Scientist: The starting design is a nanobody against the pyocin activator protein PrtN.

Target sequence: MSAESSNAIDSEIPLGRLASIRARYGELLDLEQLADFYRYPSVHAVRKAHQRGTLPVKLHRFPRKTGFYAKAEDVAKSVDDMIDV

Starting nanobody: QVQLVESGGGLVQTGDSLRLSCAASGRTSSILQLGWFRQAPGKERELVAAISRHNDITYYADFAKGRFTISRDNAKNMLYLRMSSLKPEDTAVYYCAAAVRMDADHRESDYDYWGQGTQVTVSS

Predicted starting complex, target first:
Amino acid sequence: MSAESSNAIDSEIPLGRLASIRARYGELLDLEQLADFYRYPSVHAVRKAHQRGTLPVKLHRFPRKTGFYAKAEDVAKSVDDMIDV
Amino acid sequence: QVQLVESGGGLVQTGDSLRLSCAASGRTSSILQLGWFRQAPGKERELVAAISRHNDITYYADFAKGRFTISRDNAKNMLYLRMSSLKPEDTAVYYCAAAVRMDADHRESDYDYWGQGTQVTVSS
Repeated sequence: MSAESSNAIDSEIPLGRLASIRARYGELLDLEQLADFYRYPSVHAVRKAHQRGTLPVKLHRFPRKTGFYAKAEDVAKSVDDMIDV
Repeated sequence: QVQLVESGGGLVQTGDSLRLSCAASGRTSSILQLGWFRQAPGKERELVAAISRHNDITYYADFAKGRFTISRDNAKNMLYLRMSSLKPEDTAVYYCAAAVRMDADHRESDYDYWGQGTQVTVSS
């Protein structure tokens, strides 16, 4: 369990969804990382989705951190809730 | 699949308040945004208010600002619209709607699931 952040896990071996997200991004994802994960074309598109009210995860502000973050566990859960279109 | 059922409509007088409710069932975890729309006779259906499922973001049409309040209870899968200072021009069928796509906006075409509507009639 103690692997450093590992892109090898991300690219080669299937793991549990939360573990894969944590290995790639850590415990918190910023807006750039959310854009990467959900394949939004830019951070701007993530901000727009948030403003429109369609972002699939809750955004948090944390003390002494700039900007918004989502919890990796919530990002993992959101995949199960998505509808393929 | 998501099912939506509105309730709380009726006949009221100018100046009255009314609360509409919407019960969601089925695959409600897929909902990203909930909204209220209305359609008056001979008019196109228009957005009244919208609220995000996962964040506390609300949007109101200009005619609703200051008079209507949208709210939700995710634990009960309920959406509400509290309408105050009602006017005859608020007479319409009110619809609950749910959007499940990440690229949805506040347009009618962006909402995937709809209730059957509840009539609100405001007499002068």

How does it sit?

Colleague: Every structure and binding effect here is predicted, not measured. Numbering runs sequentially along each chain, with no antibody scheme. All three binding loops, the CDRs, gather around the target's stretch from His50 to Leu59. The binder's Gln33, Ala104 and His106 hydrogen-bond to the backbone of target Arg52, while its Asn55 bonds to the backbone of target Val57 and Leu59. Binder Leu32, His54 and Met102 surround target Pro56.

Scientist: That design is our baseline. The first candidate swaps serine 29 to arginine and serine 30 to histidine in the binder's CDR1. Ser29 rests on target Asp81, which Ser30 only grazes. What happens?

Colleague: Predicted binding is about the same, so the baseline stays. Arg29 forms a salt bridge with target Asp81 but lies near the positive Lys77, which may cancel the benefit. His30 makes only glancing contact.

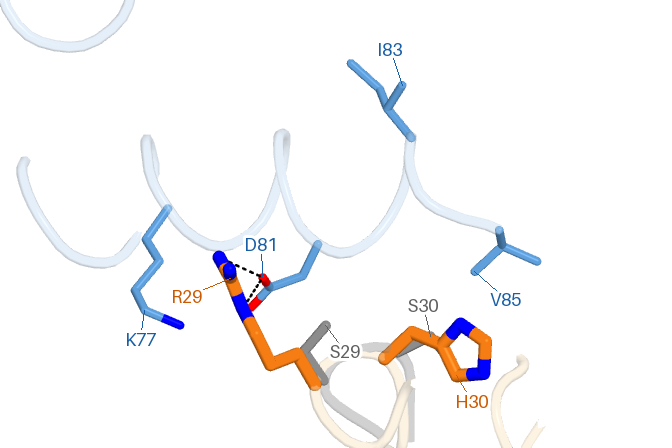
Serine 29 to arginine and serine 30 to histidine near target Lys77 and Asp81, with old side chains gray, new ones orange and target residues blue. These views use one predicted model apiece and draw its polar contacts as dashes; the description keeps to bonds found in a majority of the models.

Scientist: What about histidine 54 to glutamate with alanine 104 to threonine? His54 lies against target Pro56 and Val57, and Ala104 bonds backbone to backbone with target Arg52.

Colleague: It ranks far lower, and the model cannot place it reliably. A charge may suit that nonpolar patch poorly, or branched threonine may strain CDR3.

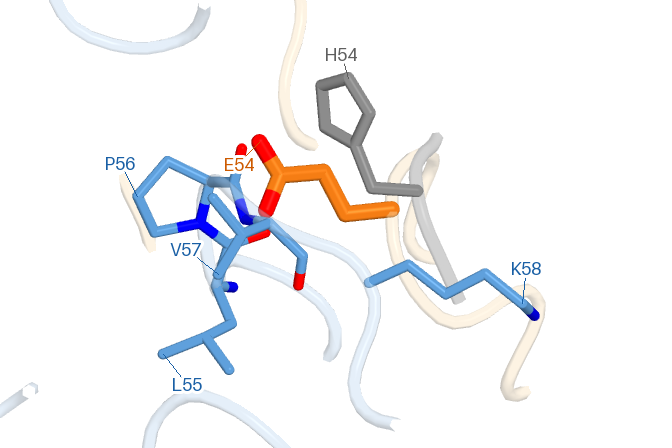
Histidine 54 to glutamate beside target Pro56 and Val57.

Scientist: Next come serine 30 to proline, leucine 32 to valine and asparagine 55 to glutamate. Ser30 skims target Asp81, Leu32 covers target Thr54 and Pro56, and Asn55 leans on target His50 while making its backbone bonds.

Colleague: Predicted affinity decreases sharply, with no dependable pose. Glutamate cannot donate hydrogen bonds as asparagine's amide does, though shorter valine or rigid proline could also be responsible.

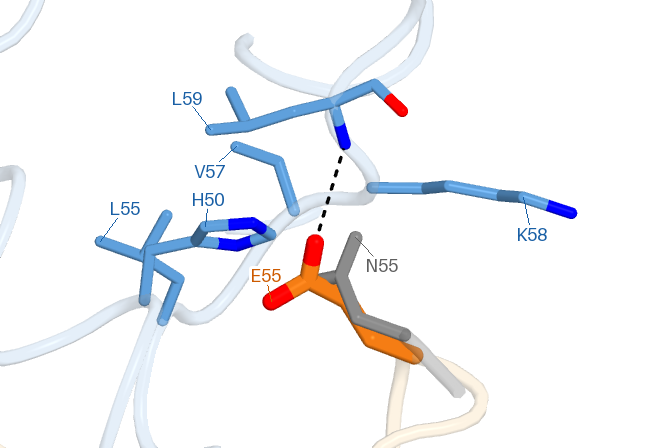
Asparagine 55 to glutamate near target His50, Val57 and Leu59.

Scientist: In CDR3, take valine 100 to isoleucine and arginine 101 to tyrosine. Val100 has no consistent contact, and Arg101 just brushes target Thr54.

Colleague: That candidate is much less likely to bind, by the model, and its placement is uncertain. Such sparse contacts don't explain the loss.

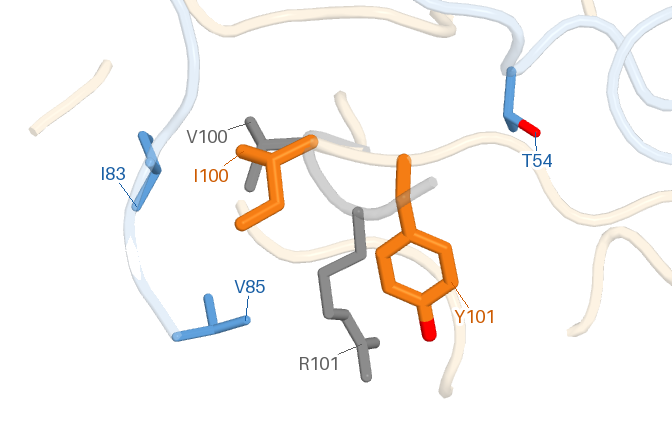
Valine 100 to isoleucine and arginine 101 to tyrosine near target Thr54, Ile83 and Val85.

Scientist: And arginine 101 to tyrosine alone, at that same light contact?

Colleague: It also ranks far lower and finds no reliable pose, so this swap is enough to do the damage. Perhaps Arg101 supports its loop's shape, or the ring doesn't fit.

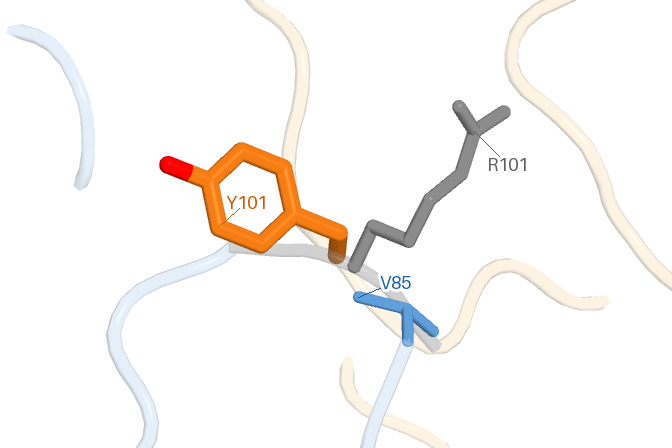
Arginine 101 to tyrosine near target Val85.

Scientist: Consider leucine 32 to phenylalanine, over target Thr54 and Pro56, with asparagine 55 to aspartate, at the bonds to target Val57 and Leu59.

Colleague: Predicted binding is far weaker, and the geometry is unresolved. Aspartate keeps asparagine's shape but loses its donor group, which may matter against backbone. Phenylalanine could also crowd its site.

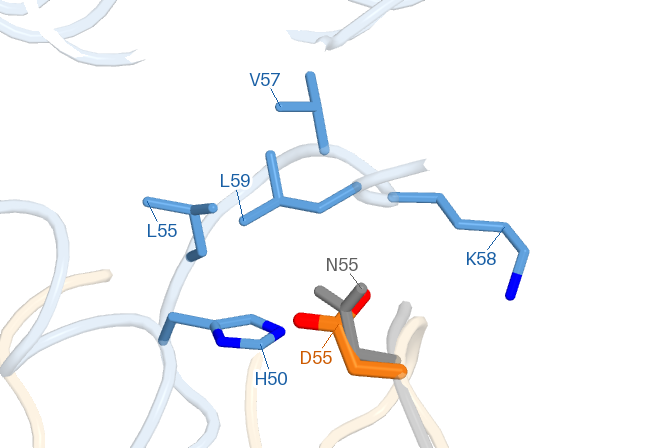
Asparagine 55 to aspartate near target Val57 and Leu59.

Scientist: How about serine 30 to threonine, arginine 53 to lysine and aspartate 103 to glycine? The originals only graze target Asp81, Gly53 and Arg52, respectively.

Colleague: It is predicted to bind much worse, with no settled placement. The contacts offer little explanation, though glycine might loosen CDR3.

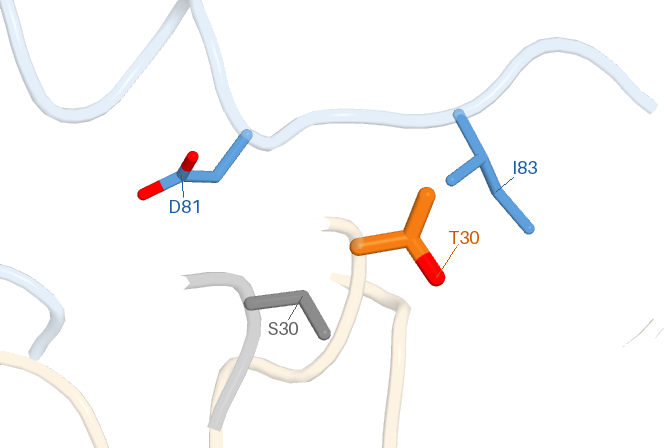
Serine 30 to threonine near target Asp81 and Ile83.

Scientist: Now histidine 54 to tyrosine, asparagine 55 to serine and methionine 102 to phenylalanine. Alongside those CDR2 contacts around target Val57, Met102 nestles against target Pro56 and Met82, its backbone bonding to target Arg52 and Thr54.

Colleague: Predicted affinity drops steeply, and no trustworthy pose emerges. Serine may be too short for asparagine's bonds, and a rigid ring may fit less readily than flexible methionine.

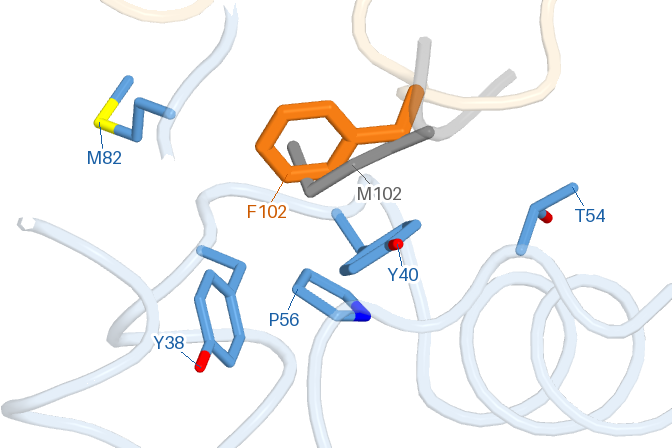
Methionine 102 to phenylalanine among target Tyr38, Pro56 and Met82.

Scientist: At the same contacts, what about histidine 54 to phenylalanine, asparagine 55 to serine and methionine 102 to proline?

Colleague: This one ranks far lower too, without a convincing pose. Proline lacks a backbone NH and restricts the loop, but both candidates share Ser55, so I can't single it out.

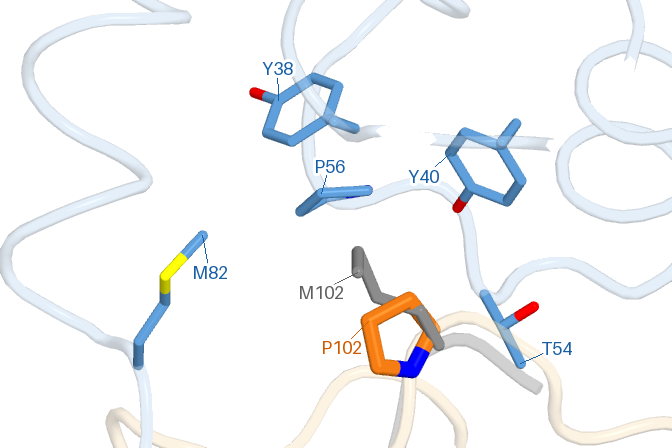
Methionine 102 to proline among target Thr54, Pro56 and Met82.

Scientist: Take leucine 32 to glutamine by itself, where leucine covers target Thr54 and Pro56.

Colleague: Predicted binding is much weaker, with no clear placement. This isolates the position: a polar amide probably cannot replace leucine's nonpolar fit against the proline ring.

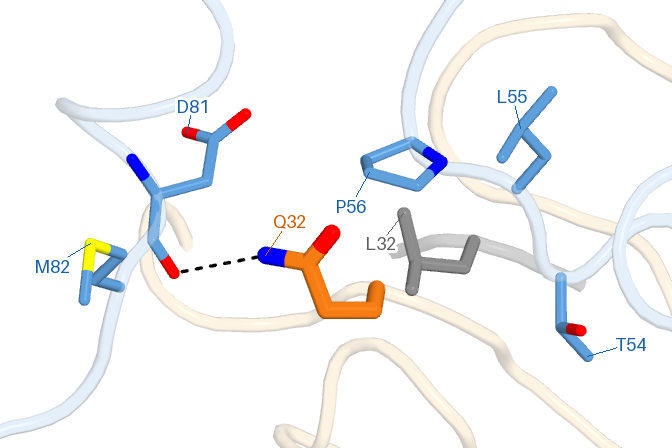
Leucine 32 to glutamine beside target Thr54 and Pro56.

Scientist: Next, serine 29 to arginine with glutamine 33 to arginine. Ser29 sits on target Asp81, while Gln33 touches target Thr54 and bonds to the backbone of Arg52.

Colleague: Predicted affinity increases, and this becomes the baseline. Arg33 keeps that bond and also lies against target Gly53. Arg29 pairs with target Asp81, still near Lys77. Elsewhere, binder Arg27 gains a bond to the backbone of target Asp84, while binder His106 loses its bond to target Arg52. Arg33's long donor side chain plausibly suits the exposed carbonyls at this helix end, but neither swap appears alone.

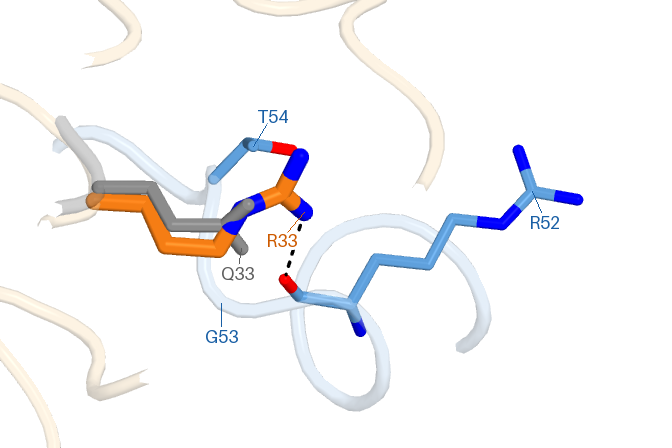
Glutamine 33 to arginine beside target Arg52, Gly53 and Thr54.

Scientist: From there, consider arginine 27 to threonine, histidine 54 to methionine and aspartate 56 to asparagine. Arg27 bonds to target Asp84, His54 rests on target Pro56 and Val57, and Asp56 skims target Lys58.

Colleague: It ranks lower, so the baseline holds. Thr27 hardly reaches target Asp84, Met54 only brushes the stretch from target Leu55 to Lys58, and Asn56 still skims that lysine. The lost bond and looser packing probably both contribute.

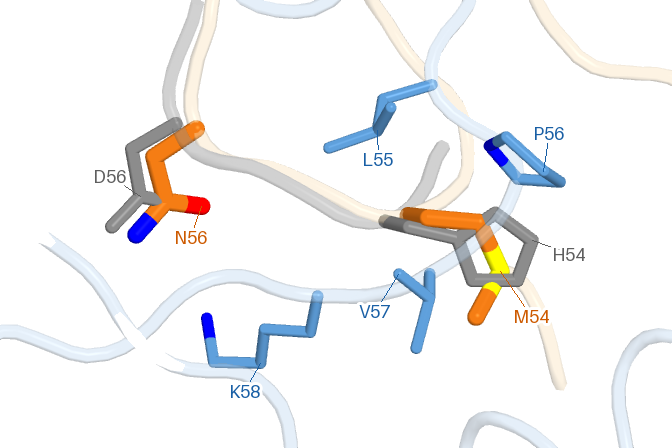
Histidine 54 to methionine and aspartate 56 to asparagine along target Leu55 to Lys58.

Scientist: What about arginine 33 to tyrosine with isoleucine 57 to valine? Arg33 spans target Arg52 to Thr54, and Ile57 contacts target His50 and Gly53.

Colleague: By the model, it is far less likely to bind and has no reliable pose. A stiff ring may miss the backbone bond that glutamine and arginine both make, and valine offers less packing surface.

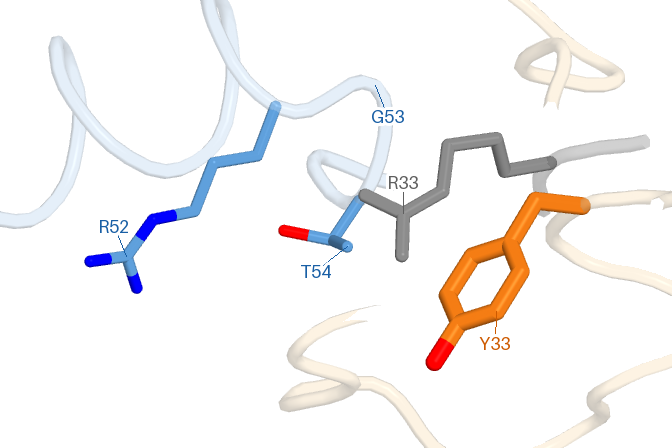
Arginine 33 to tyrosine beside target Arg52, Gly53 and Thr54.

Scientist: And serine 52 to alanine? The binder's serine sits against target Gly53.

Colleague: That is predicted to bind better and becomes the baseline. Ala52 touches the same glycine, so no new contact explains the gain. Serine's hydroxyl had no hydrogen bond to the target, and a methyl group is probably easier to bury.

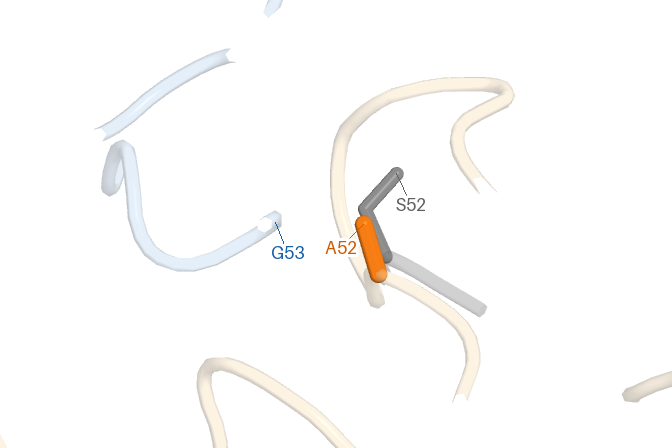
Serine 52 to alanine against target Gly53.

Scientist: Now leucine 32 to tryptophan and asparagine 55 to arginine. Leu32 still covers target Thr54 and Pro56. Asn55 keeps its backbone bonds and touches target His50 and Lys58.

Colleague: Predicted affinity decreases greatly, leaving the pose undefined. Both replacements may be too bulky, and arginine would bring positive charge near target Lys58.

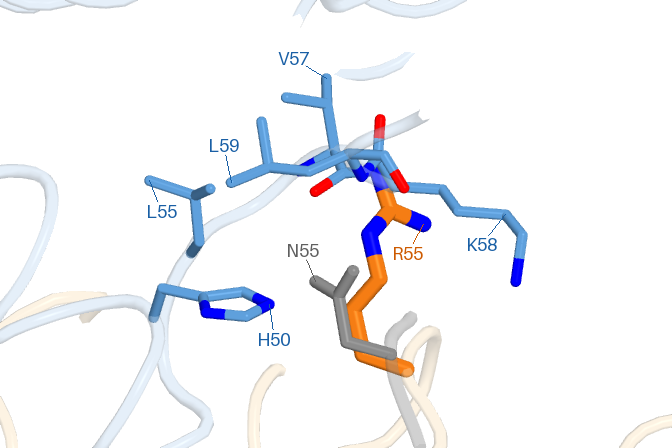
Asparagine 55 to arginine near target His50, Lys58 and Leu59.

Scientist: How about arginine 27 to methionine with arginine 33 to tyrosine? Those arginines bond to the backbone of target Asp84 and Arg52, respectively.

Colleague: It ranks far below the baseline, with no credible placement. Methionine's side chain cannot donate that bond. Tyr33 now appears in two heavy losses, making it suspect, though it is never alone.

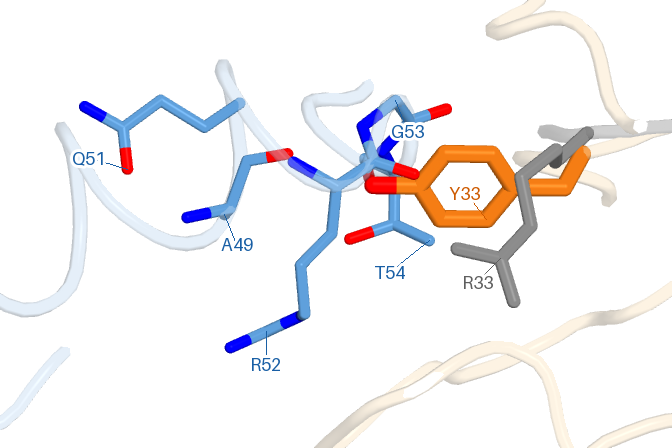
Arginine 33 to tyrosine near target Gln51, Arg52 and Thr54.

Scientist: Take arginine 27 to methionine, arginine 29 to leucine and leucine 32 to phenylalanine. Arg27 bonds to target Asp84, Arg29 now forms salt bridges with target Asp81 and Asp84, and Leu32 lies over target Pro56.

Colleague: Predicted binding is far weaker, and the model settles on no pose. Removing positive charges beside an acidic patch is one plausible cause, and crowding by Phe32 is another.

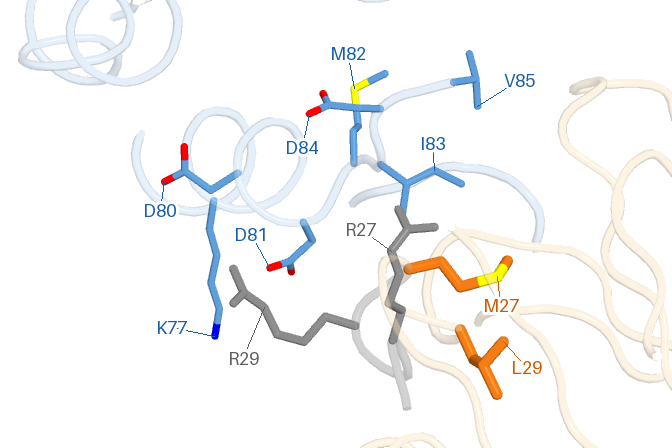
Arginine 27 to methionine and arginine 29 to leucine near target Asp81 and Asp84.

Scientist: Next are serine 30 to alanine, alanine 99 to glycine and alanine 104 to glycine. Ser30 grazes target Asp81, Ala99 has no lasting contact, and Ala104 bonds through its backbone to target Arg52.

Colleague: The candidate ranks higher and becomes the baseline. Ala30 settles against target Ile83, Gly99 stays off the target, and Gly104 only skims target Arg52 and Thr54, without the old bond. New nonpolar contact and a more adaptable CDR3 may outweigh that loss, but the credit is shared.

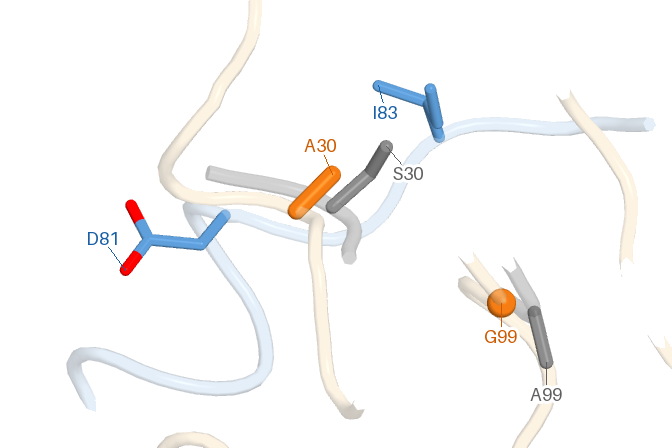
Serine 30 to alanine and alanine 99 to glycine, with target Asp81 and Ile83.

Scientist: What about alanine 30 to aspartate, aspartate 103 to glutamate and tyrosine 113 to phenylalanine? Ala30 meets target Ile83, Asp103 brushes target Thr54, and Tyr113 lies on target Ile83 and Val85.

Colleague: It is predicted to bind far worse, with no dependable pose. Asp30 would put negative charge against an isoleucine and near target Asp81, though the other swaps may contribute.

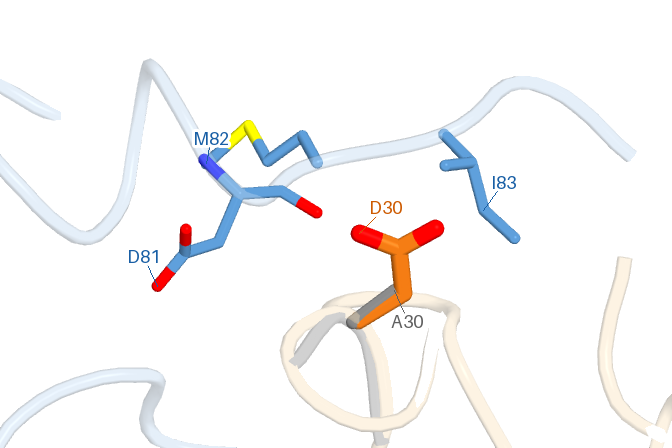
Alanine 30 to aspartate near target Asp81 and Ile83.

Scientist: So which design is best overall?

Colleague: The baseline carrying Arg29, Ala30, Arg33, Ala52, Gly99 and Gly104. It ranks far higher than the start, and its interface is predicted with confidence.

Final sequence: QVQLVESGGGLVQTGDSLRLSCAASGRTRAILRLGWFRQAPGKERELVAAIARHNDITYYADFAKGRFTISRDNAKNMLYLRMSSLKPEDTAVYYCAAGVRMDGDHRESDYDYWGQGTQVTVSS

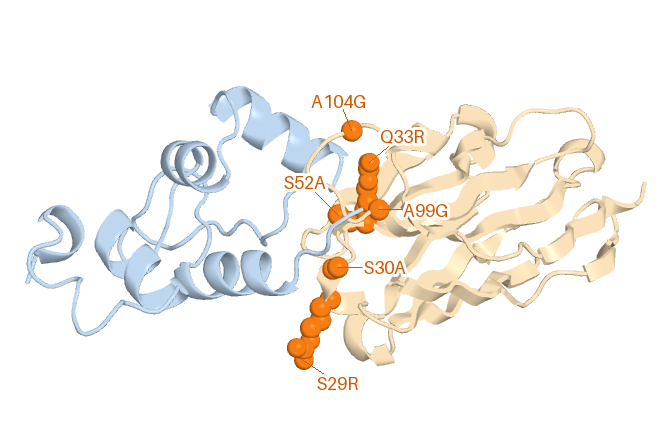
The final complex, with the target pale blue, the binder pale orange and side chains that differ from the start as orange spheres.

Scientist: What does this target want from a binder?

Colleague: The predictions favor nonpolar packing around target Pro56, with hydrogen bonds to the nearby backbone. In the binder, that means medium-sized, nonpolar Leu32, the His54 ring, and flexible Met102, which reaches target Tyr38, Pro56 and Met82. Arg33 supplies a long donor toward target Arg52, and Asn55 a compact amide for target Val57 and Leu59. Small, nonpolar Ala52 suits target Gly53.

Around that core, binder Asp105 forms a salt bridge with target Arg52, and binder Arg29 rests on target Asp81. Binder Ala30, Val100 and Tyr113 gather on target Ile83, the latter two also covering Val85.

The clearest things to avoid are glutamine at binder position 32 and tyrosine at 101, each costly alone in the predictions. Replacing Asn55 or Met102, putting tyrosine at 33, or adding acid at 30 also looks unfavorable, though that evidence comes only from combined swaps.